# Reading a nanobody interface: substitutions against Cerebellin-4

The target was human Cerebellin-4, a secreted protein of the C1q family. The modelled binding site combined strand residues with neighbouring loops, and the binder was a nanobody of 123 residues. All structures and binding effects described here were computed, and none were measured.

Target sequence: QNDTEPIVLEGKCLVVCDSNPATDSKGSSSSPLGISVRAANSKVAFSAVRSTNHEPSEMSNKTRIIYFDQILVNVGNFFTLESVFVAPRKGIYSFSFHVIKVYQSQTIQVNLMLNGKPVISAFAGDKDVTREAATNGVLLYLDKEDKVYLKLEKGNLVGGWQYSTFSGFLVFPL

Starting nanobody: DVQLVESGGGLVQPGGSLRLSCAASGRTSSIKLMGWFRQAPGKEREFIGAINLKDDRMVYALSEYGRFTISRDNSKNTLYLQMNSLRPEDTAVYYCAAAEKFPTIIGIDWDYWGQGTLVTVSS

Predicted starting complex, target first:
Amino acid sequence: QNDTEPIVLEGKCLVVCDSNPATDSKGSSSSPLGISVRAANSKVAFSAVRSTNHEPSEMSNKTRIIYFDQILVNVGNFFTLESVFVAPRKGIYSFSFHVIKVYQSQTIQVNLMLNGKPVISAFAGDKDVTREAATNGVLLYLDKEDKVYLKLEKGNLVGGWQYSTFSGFLVFPL
Amino acid sequence: DVQLVESGGGLVQPGGSLRLSCAASGRTSSIKLMGWFRQAPGKEREFIGAINLKDDRMVYALSEYGRFTISRDNSKNTLYLQMNSLRPEDTAVYYCAAAEKFPTIIGIDWDYWGQGTLVTVSS
Repeated sequence: QNDTEPIVLEGKCLVVCDSNPATDSKGSSSSPLGISVRAANSKVAFSAVRSTNHEPSEMSNKTRIIYFDQILVNVGNFFTLESVFVAPRKGIYSFSFHVIKVYQSQTIQVNLMLNGKPVISAFAGDKDVTREAATNGVLLYLDKEDKVYLKLEKGNLVGGWQYSTFSGFLVFPL
Repeated sequence: DVQLVESGGGLVQPGGSLRLSCAASGRTSSIKLMGWFRQAPGKEREFIGAINLKDDRMVYALSEYGRFTISRDNSKNTLYLQMNSLRPEDTAVYYCAAAEKFPTIIGIDWDYWGQGTLVTVSS
């Protein structure tokens, strides 16, 4: 019998036995065995899309944050109306983006930003007339309240960037 | 010191259309966002969509599948919700809301709410 192995319960809640219960969830532990319940903030996912061709402004000249006008998924509501994901808890998160440019004479660079610092980039700049997507993806370690968003570092999205996407989800809480 | 008053609700048949209005008054110069919510009996309040008053950027929830459109007049003191192809499940009290700062979470950062206007979709 393995006296030190954690007891893992499948389903909506994760219960672990340890000597120093986690305190980053809404749940609490009061068991003599140090059992903790990790129910809150364990379901985190968002998916947003650009659903229209045009808007009065493509992005703020000051921040250049890429704004998405339709929320397809927002479990936990951690993807804000300003298109910034705010991590509700420490964990490993997956992110991906596909940002479409229209005009052949422009190059775009899209950065995935973590707390104002670029983490990864994607470029699109074919001189052909056809639409292209700047796309990339990454797993990131995040702490509670870390902010992740897309910044248009170079270029513009004039002509519409309909069906560009930004999505992410919690892979593992830590 | 900001007041929101919805109007335009009522009874409409399935497949019909209705346009809701939200008039903002008071110290409206501080408002950065306006949006629409609804609450059906026995259900939680549901986000419909919002508009950033600085640049007219809009965000919509998927549940409407393009049936609802937010707009505002040139005075920027009246917000509209155009509802098309209405269904019985759209029956709810519709609320206008406004915020003085950017919400970090859709449902908890709104500073001002209207009284609501009832929309009933039935034959």

Residues are numbered sequentially along each chain, without an antibody numbering scheme, and CDR1, CDR2 and CDR3 are the nanobody's variable loops. Each trial made one substitution in the running best. At first that was the starting design, which could not be placed on the target with confidence.

## Trial 1: Asn52→Tyr

In the binder's CDR2, a small amide gave way to a large aromatic side chain. Asn52 had no reliably assigned contacts. With tyrosine present, the binder's hold on the target was predicted to loosen.

The variant's placement was also uncertain, so contacts could not explain the loss. Asn52 stayed.

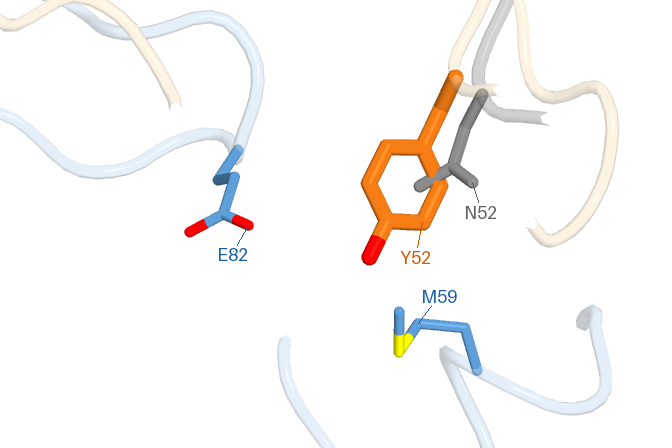
Asn52→Tyr is shown with the old side chain in gray, the new one in orange, and target Met59 and Glu82 in blue. The close-ups each come from a single predicted structure, whose polar contacts are dashed; the text counts only contacts that most of the models share.

## Trial 2: Asn52→Lys

The same asparagine, its partners still unknown, became a long, positively charged lysine. After this substitution, the complex was expected to form less readily.

Again no dependable pose emerged. Since two quite different larger residues both fared worse, the position may have preferred a compact side chain. Asn52 was retained.

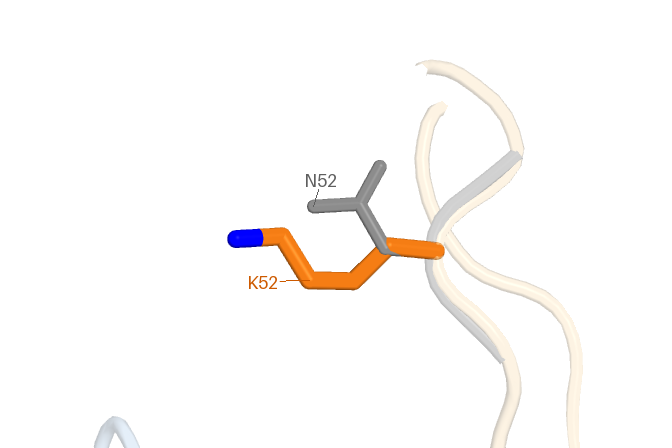
Asn52→Lys is shown with the old binder laid onto the new pose and no target residue near enough to draw.

## Trial 3: Ile106→Asp

In CDR3, hydrophobic Ile106, whose contacts were unresolved, became a negatively charged aspartate. This binder was predicted to match the running best.

Neither version had a trustworthy placement, so the tie said little about what the position would need in a well-defined interface. Ile106 remained.

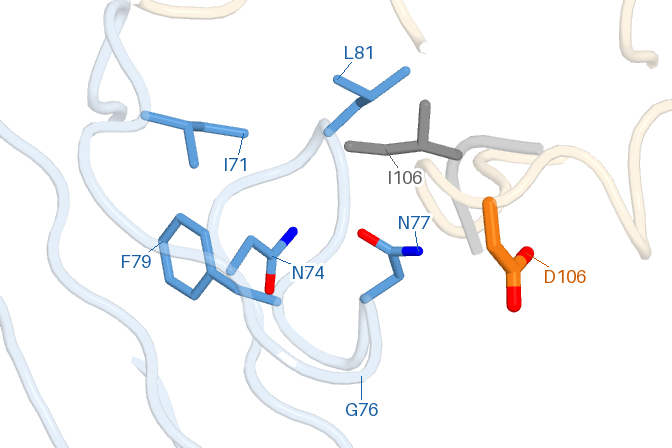
Ile106→Asp is shown with target residues including Ile71, Asn77 and Leu81.

## Trial 4: Val59→Lys

Val59 in CDR2, likewise without assignable contacts, was exchanged for lysine, adding length and charge. The prediction read as a loss for binding.

The pose stayed too uncertain to supply a structural reason, and Val59 was kept.

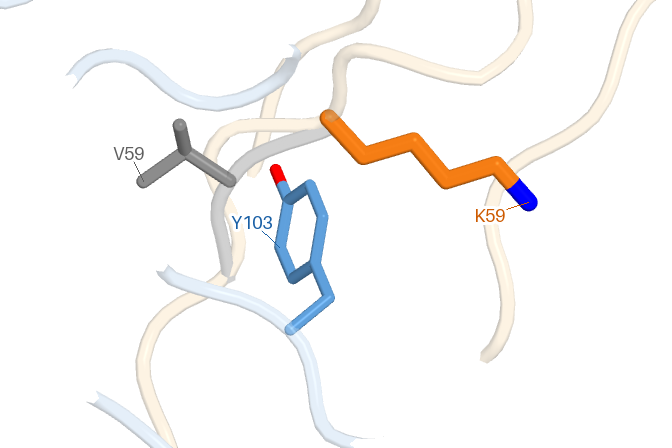
Val59→Lys is shown near target Tyr103, with the old binder laid onto the new pose.

## Trial 5: Phe102→Ile

The aromatic ring of CDR3's Phe102, which had no established partner, was replaced by a smaller, branched hydrocarbon. The calculation flagged a possible affinity gain.

The binder now had an interpretable pose, with Ile102 resting against target Glu82. Glutamate has nonpolar carbons beneath its charged tip, and isoleucine may have fitted beside them more easily than a broad ring. Ile102 was carried forward.

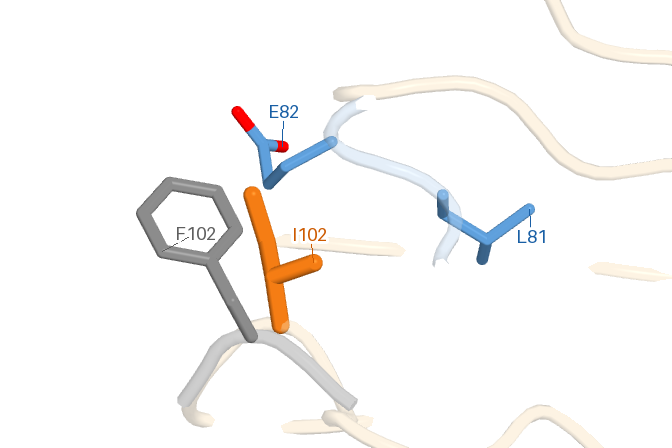
Phe102→Ile is shown beside target Leu81 and Glu82.

## Trial 6: Ile102→Pro

The new isoleucine, packed against target Glu82, was changed to proline. The modelled interface came out far worse than that of the running best.

The binder could no longer be placed reliably. Proline restricts the backbone and lacks an amide hydrogen, so it plausibly distorted CDR3 as well as removing the isoleucine's packing. Ile102 stayed.

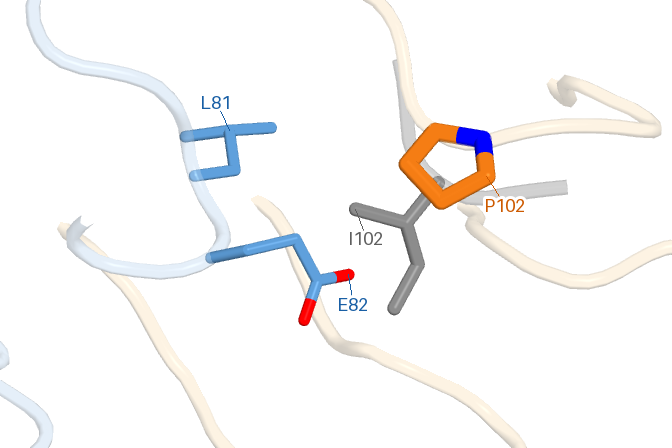
Ile102→Pro is shown beside target Leu81 and Glu82.

## Trial 7: Ile105→Asn

Ile105 in CDR3, which only grazed target Asn77, became a polar asparagine of similar size. With Asn105 in place, the binder's hold was predicted to tighten greatly.

Asn105 hydrogen-bonded to the backbone of target Gly76 and packed against Asn77. Next door, binder Ile106 gained a backbone-to-backbone hydrogen bond with Asn77. The amide probably engaged polar groups that a hydrocarbon could not satisfy, helping the two loops align. Asn105 joined Ile102 in the running best.

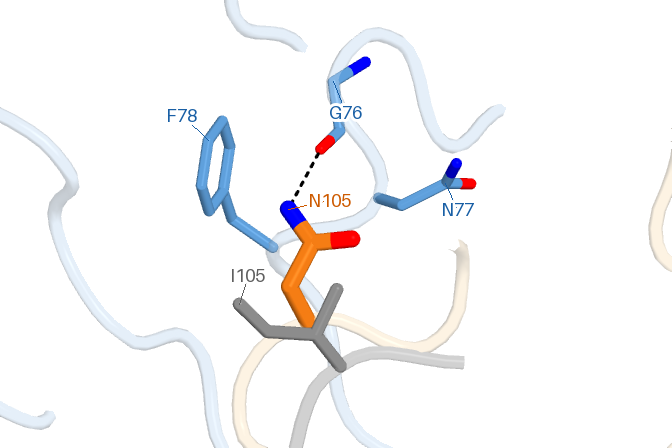
Ile105→Asn is shown with target Gly76, Asn77 and Phe78.

## Trial 8: Met58→Thr

Met58 in CDR2, in marginal contact with target Asp69, was shortened to threonine. The complex was expected to form about as readily as before.

Thr58 merely brushed target Glu55 and Asp69, suggesting a peripheral position. Binder Val59 lost its packing against Asp69, and Ile106 lost its backbone bond with target Asn77, without an evident net cost. Met58 was retained.

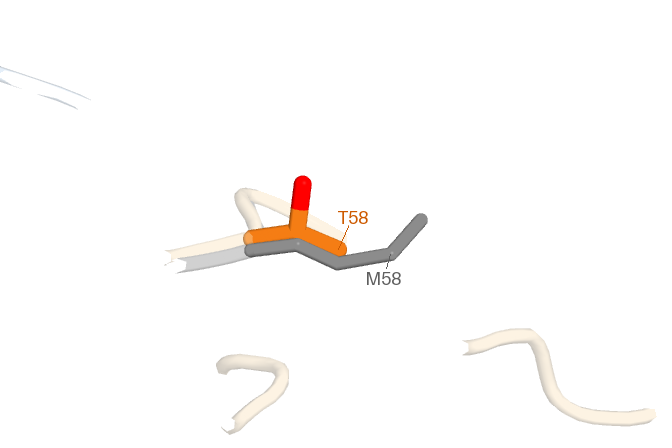
Met58→Thr is shown with no target residue close enough to draw.

## Trial 9: Leu33→Val

Leu33 in CDR1, which lay against target Leu81, was trimmed to valine. The resulting nanobody was predicted to outbind the running best.

Val33 scarcely reached Leu81, but binder Ala50 now packed against that leucine, while Val59 lost its contact with target Asp69. The shorter side chain may have let Leu81 settle better among its other partners. Val33 was carried forward with Ile102 and Asn105.

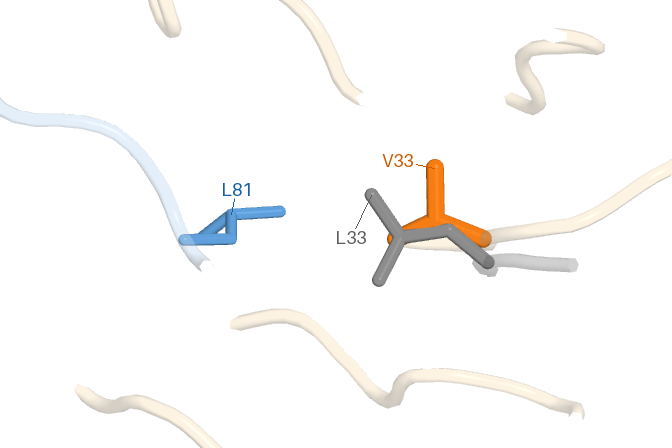
Leu33→Val is shown beside target Leu81.

## Trial 10: Val59→Tyr

Binder Val59, now seated against target Ile71 and Leu81, was enlarged to tyrosine. As modelled, this amounted to a loss for binding.

Tyr59 kept those contacts and hydrogen-bonded to target Asn74 and the backbone of Phe79. Binder Tyr65 and Ile102 also gained packing against target Gln70 and Leu81, respectively. However, binder Trp110 came away from Leu81, and Ile106 lost its backbone bond with target Asn77. The ring may have won its new contacts by displacing CDR3. Val59 stayed.

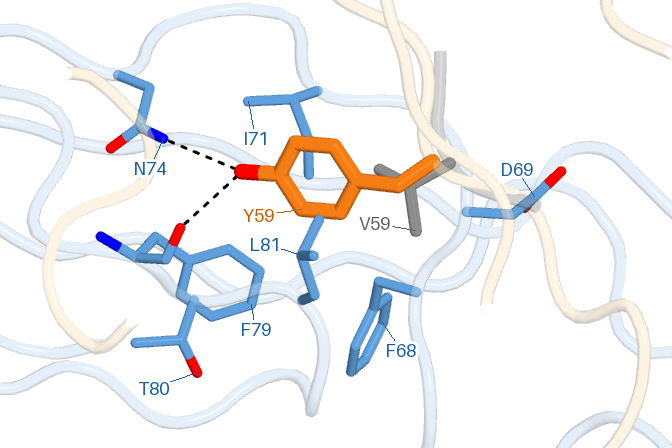
Val59→Tyr is shown with target residues including Ile71, Asn74, Phe79 and Leu81.

## Trial 11: Thr104→Phe

Thr104 in CDR3, which rested on target Val86, became a bulky phenylalanine. The prediction signalled a possible slight loss of affinity.

Phe104 leaned on target Lys147 instead. Binder Val59 regained contact with target Asp69, and binder Tyr65 packed against target Ser51 and bonded to its backbone, while Ile106 stopped packing against target Asn77. The ring perhaps fitted poorly beside Val86, with the new contacts nearly compensating. Thr104 remained.

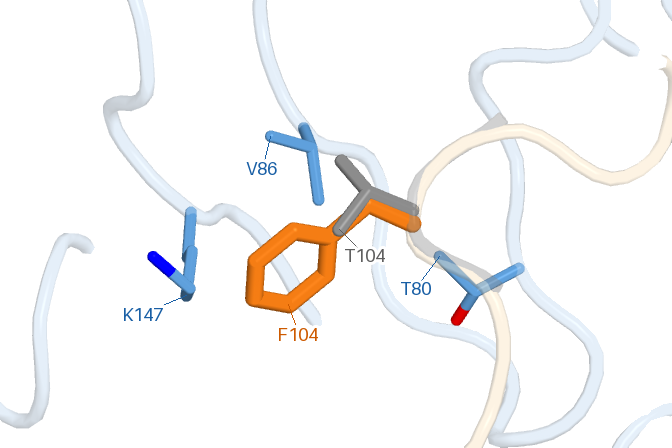
Thr104→Phe is shown with target Thr80, Val86 and Lys147.

## Trial 12: Thr104→Ser

The same threonine, still against target Val86, became serine, keeping its hydroxyl but losing a methyl group. The computed interface was about as good as that of the running best.

Ser104 only skimmed target Asn77, Phe78 and Thr80. Binder Tyr65 gained packing against target Gln70 and a hydrogen bond to Tyr163. Ile106 again lost its packing against Asn77, so that change alone was unlikely to explain the phenylalanine result. Modest size seemed to matter more here than touching Val86. Thr104 was kept.

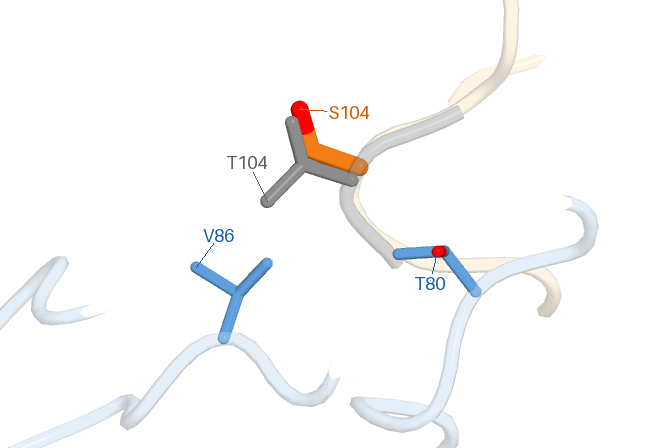
Thr104→Ser is shown with target Thr80 and Val86.

## Trial 13: Trp110→Leu

Trp110 in CDR3, packed against target Leu81, was replaced by the smaller but still hydrophobic leucine. With this substitution, the binder's grip was predicted to weaken.

Leu110 made no lasting contact with the target, and Ile106 lost its backbone bond with target Asn77. New packing and hydrogen bonds between binder Tyr65 and target Ser51 did not make up the difference. Leucine probably lacked the reach of tryptophan's rings, and Trp110 stayed.

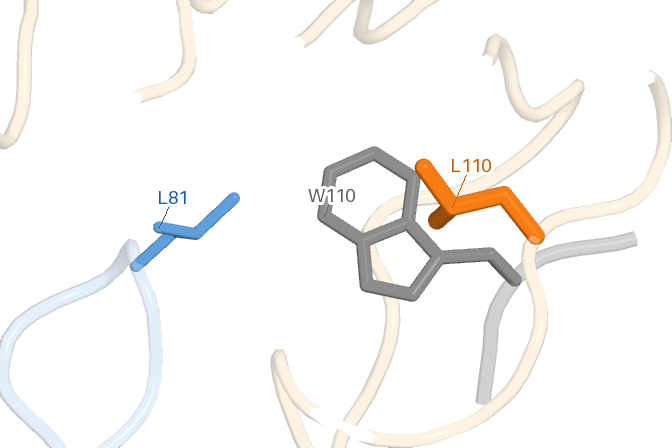
Trp110→Leu is shown with target Leu81.

## Trial 14: Ile106→Phe

Binder Ile106 was enlarged to phenylalanine. By this stage the isoleucine packed against target Asn77 and Leu81 and shared a backbone hydrogen bond with Asn77. After the substitution, the complex was expected to form far less readily.

Phe106 touched target Ile71, Asn74, Asn77 and Leu81. Binder Met58 and Tyr60 also reached target His54, and Val59 reached target Asp69. Yet the backbone bond vanished, as did the packing of binder Asn105 against Asn77 and of Trp110 against Leu81. The ring likely acted as a wedge, making contacts of its own while unseating its neighbours. Ile106 was retained.

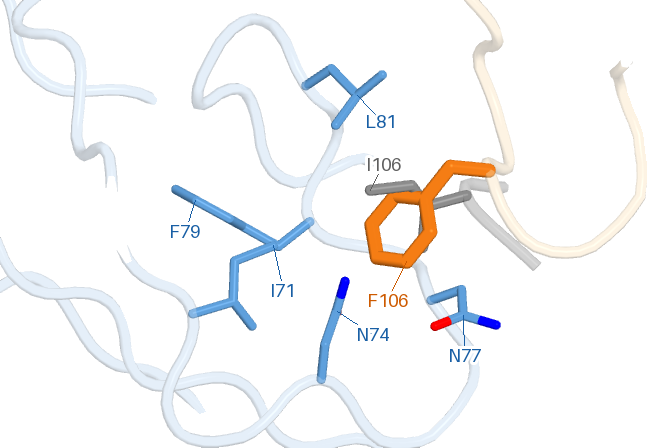
Ile106→Phe is shown with target Ile71, Asn74, Asn77, Phe79 and Leu81.

## The final design

The best design of the series combined Leu33→Val, Phe102→Ile and Ile105→Asn. Its predicted binding was far better than that of the start, although confidence in the modelled interface was only moderate.

Final nanobody: DVQLVESGGGLVQPGGSLRLSCAASGRTSSIKVMGWFRQAPGKEREFIGAINLKDDRMVYALSEYGRFTISRDNSKNTLYLQMNSLRPEDTAVYYCAAAEKIPTNIGIDWDYWGQGTLVTVSS

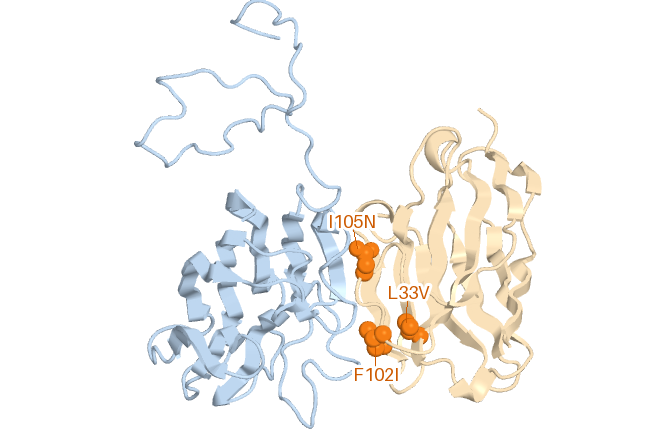
The final complex is shown with the target in pale blue, the binder in pale orange, and the substituted side chains Val33, Ile102 and Asn105 as orange spheres.

## What this target wants from a binder

The predictions favored a fitted hydrophobic surround for target Leu81, supplied by binder Ala50, Val59, Ile106 and Trp110. Branched aliphatic residues suited positions 59 and 106, a large aromatic suited 110, and the shorter valine suited 33. Every variant recorded as losing the contact between Trp110 and Leu81 fared worse.

Polar contacts lay around that patch. Binder framework residues Tyr60 and Leu62 made backbone hydrogen bonds along the target strand containing Asp69 and Ile71, though neither was varied. At binder position 105, the predictions favored an amide able to bond to the backbone of target Gly76. Target Glu82 received a hydrogen bond from binder Asn52, a salt bridge from the untested Arg57, and packing from Ile102. Binder positions 58 and 104 tolerated smaller residues.

The predictions argued against aromatic rings at binder positions 59 and 106, proline or phenylalanine at 102, and leucine at 110. Less securely, given the uncertain poses, they disfavored tyrosine or lysine at 52 and lysine at 59. Overall, they favored side chains that left CDR3 seated against target Asn77 and Leu81 over bulkier ones that simply touched more of the target.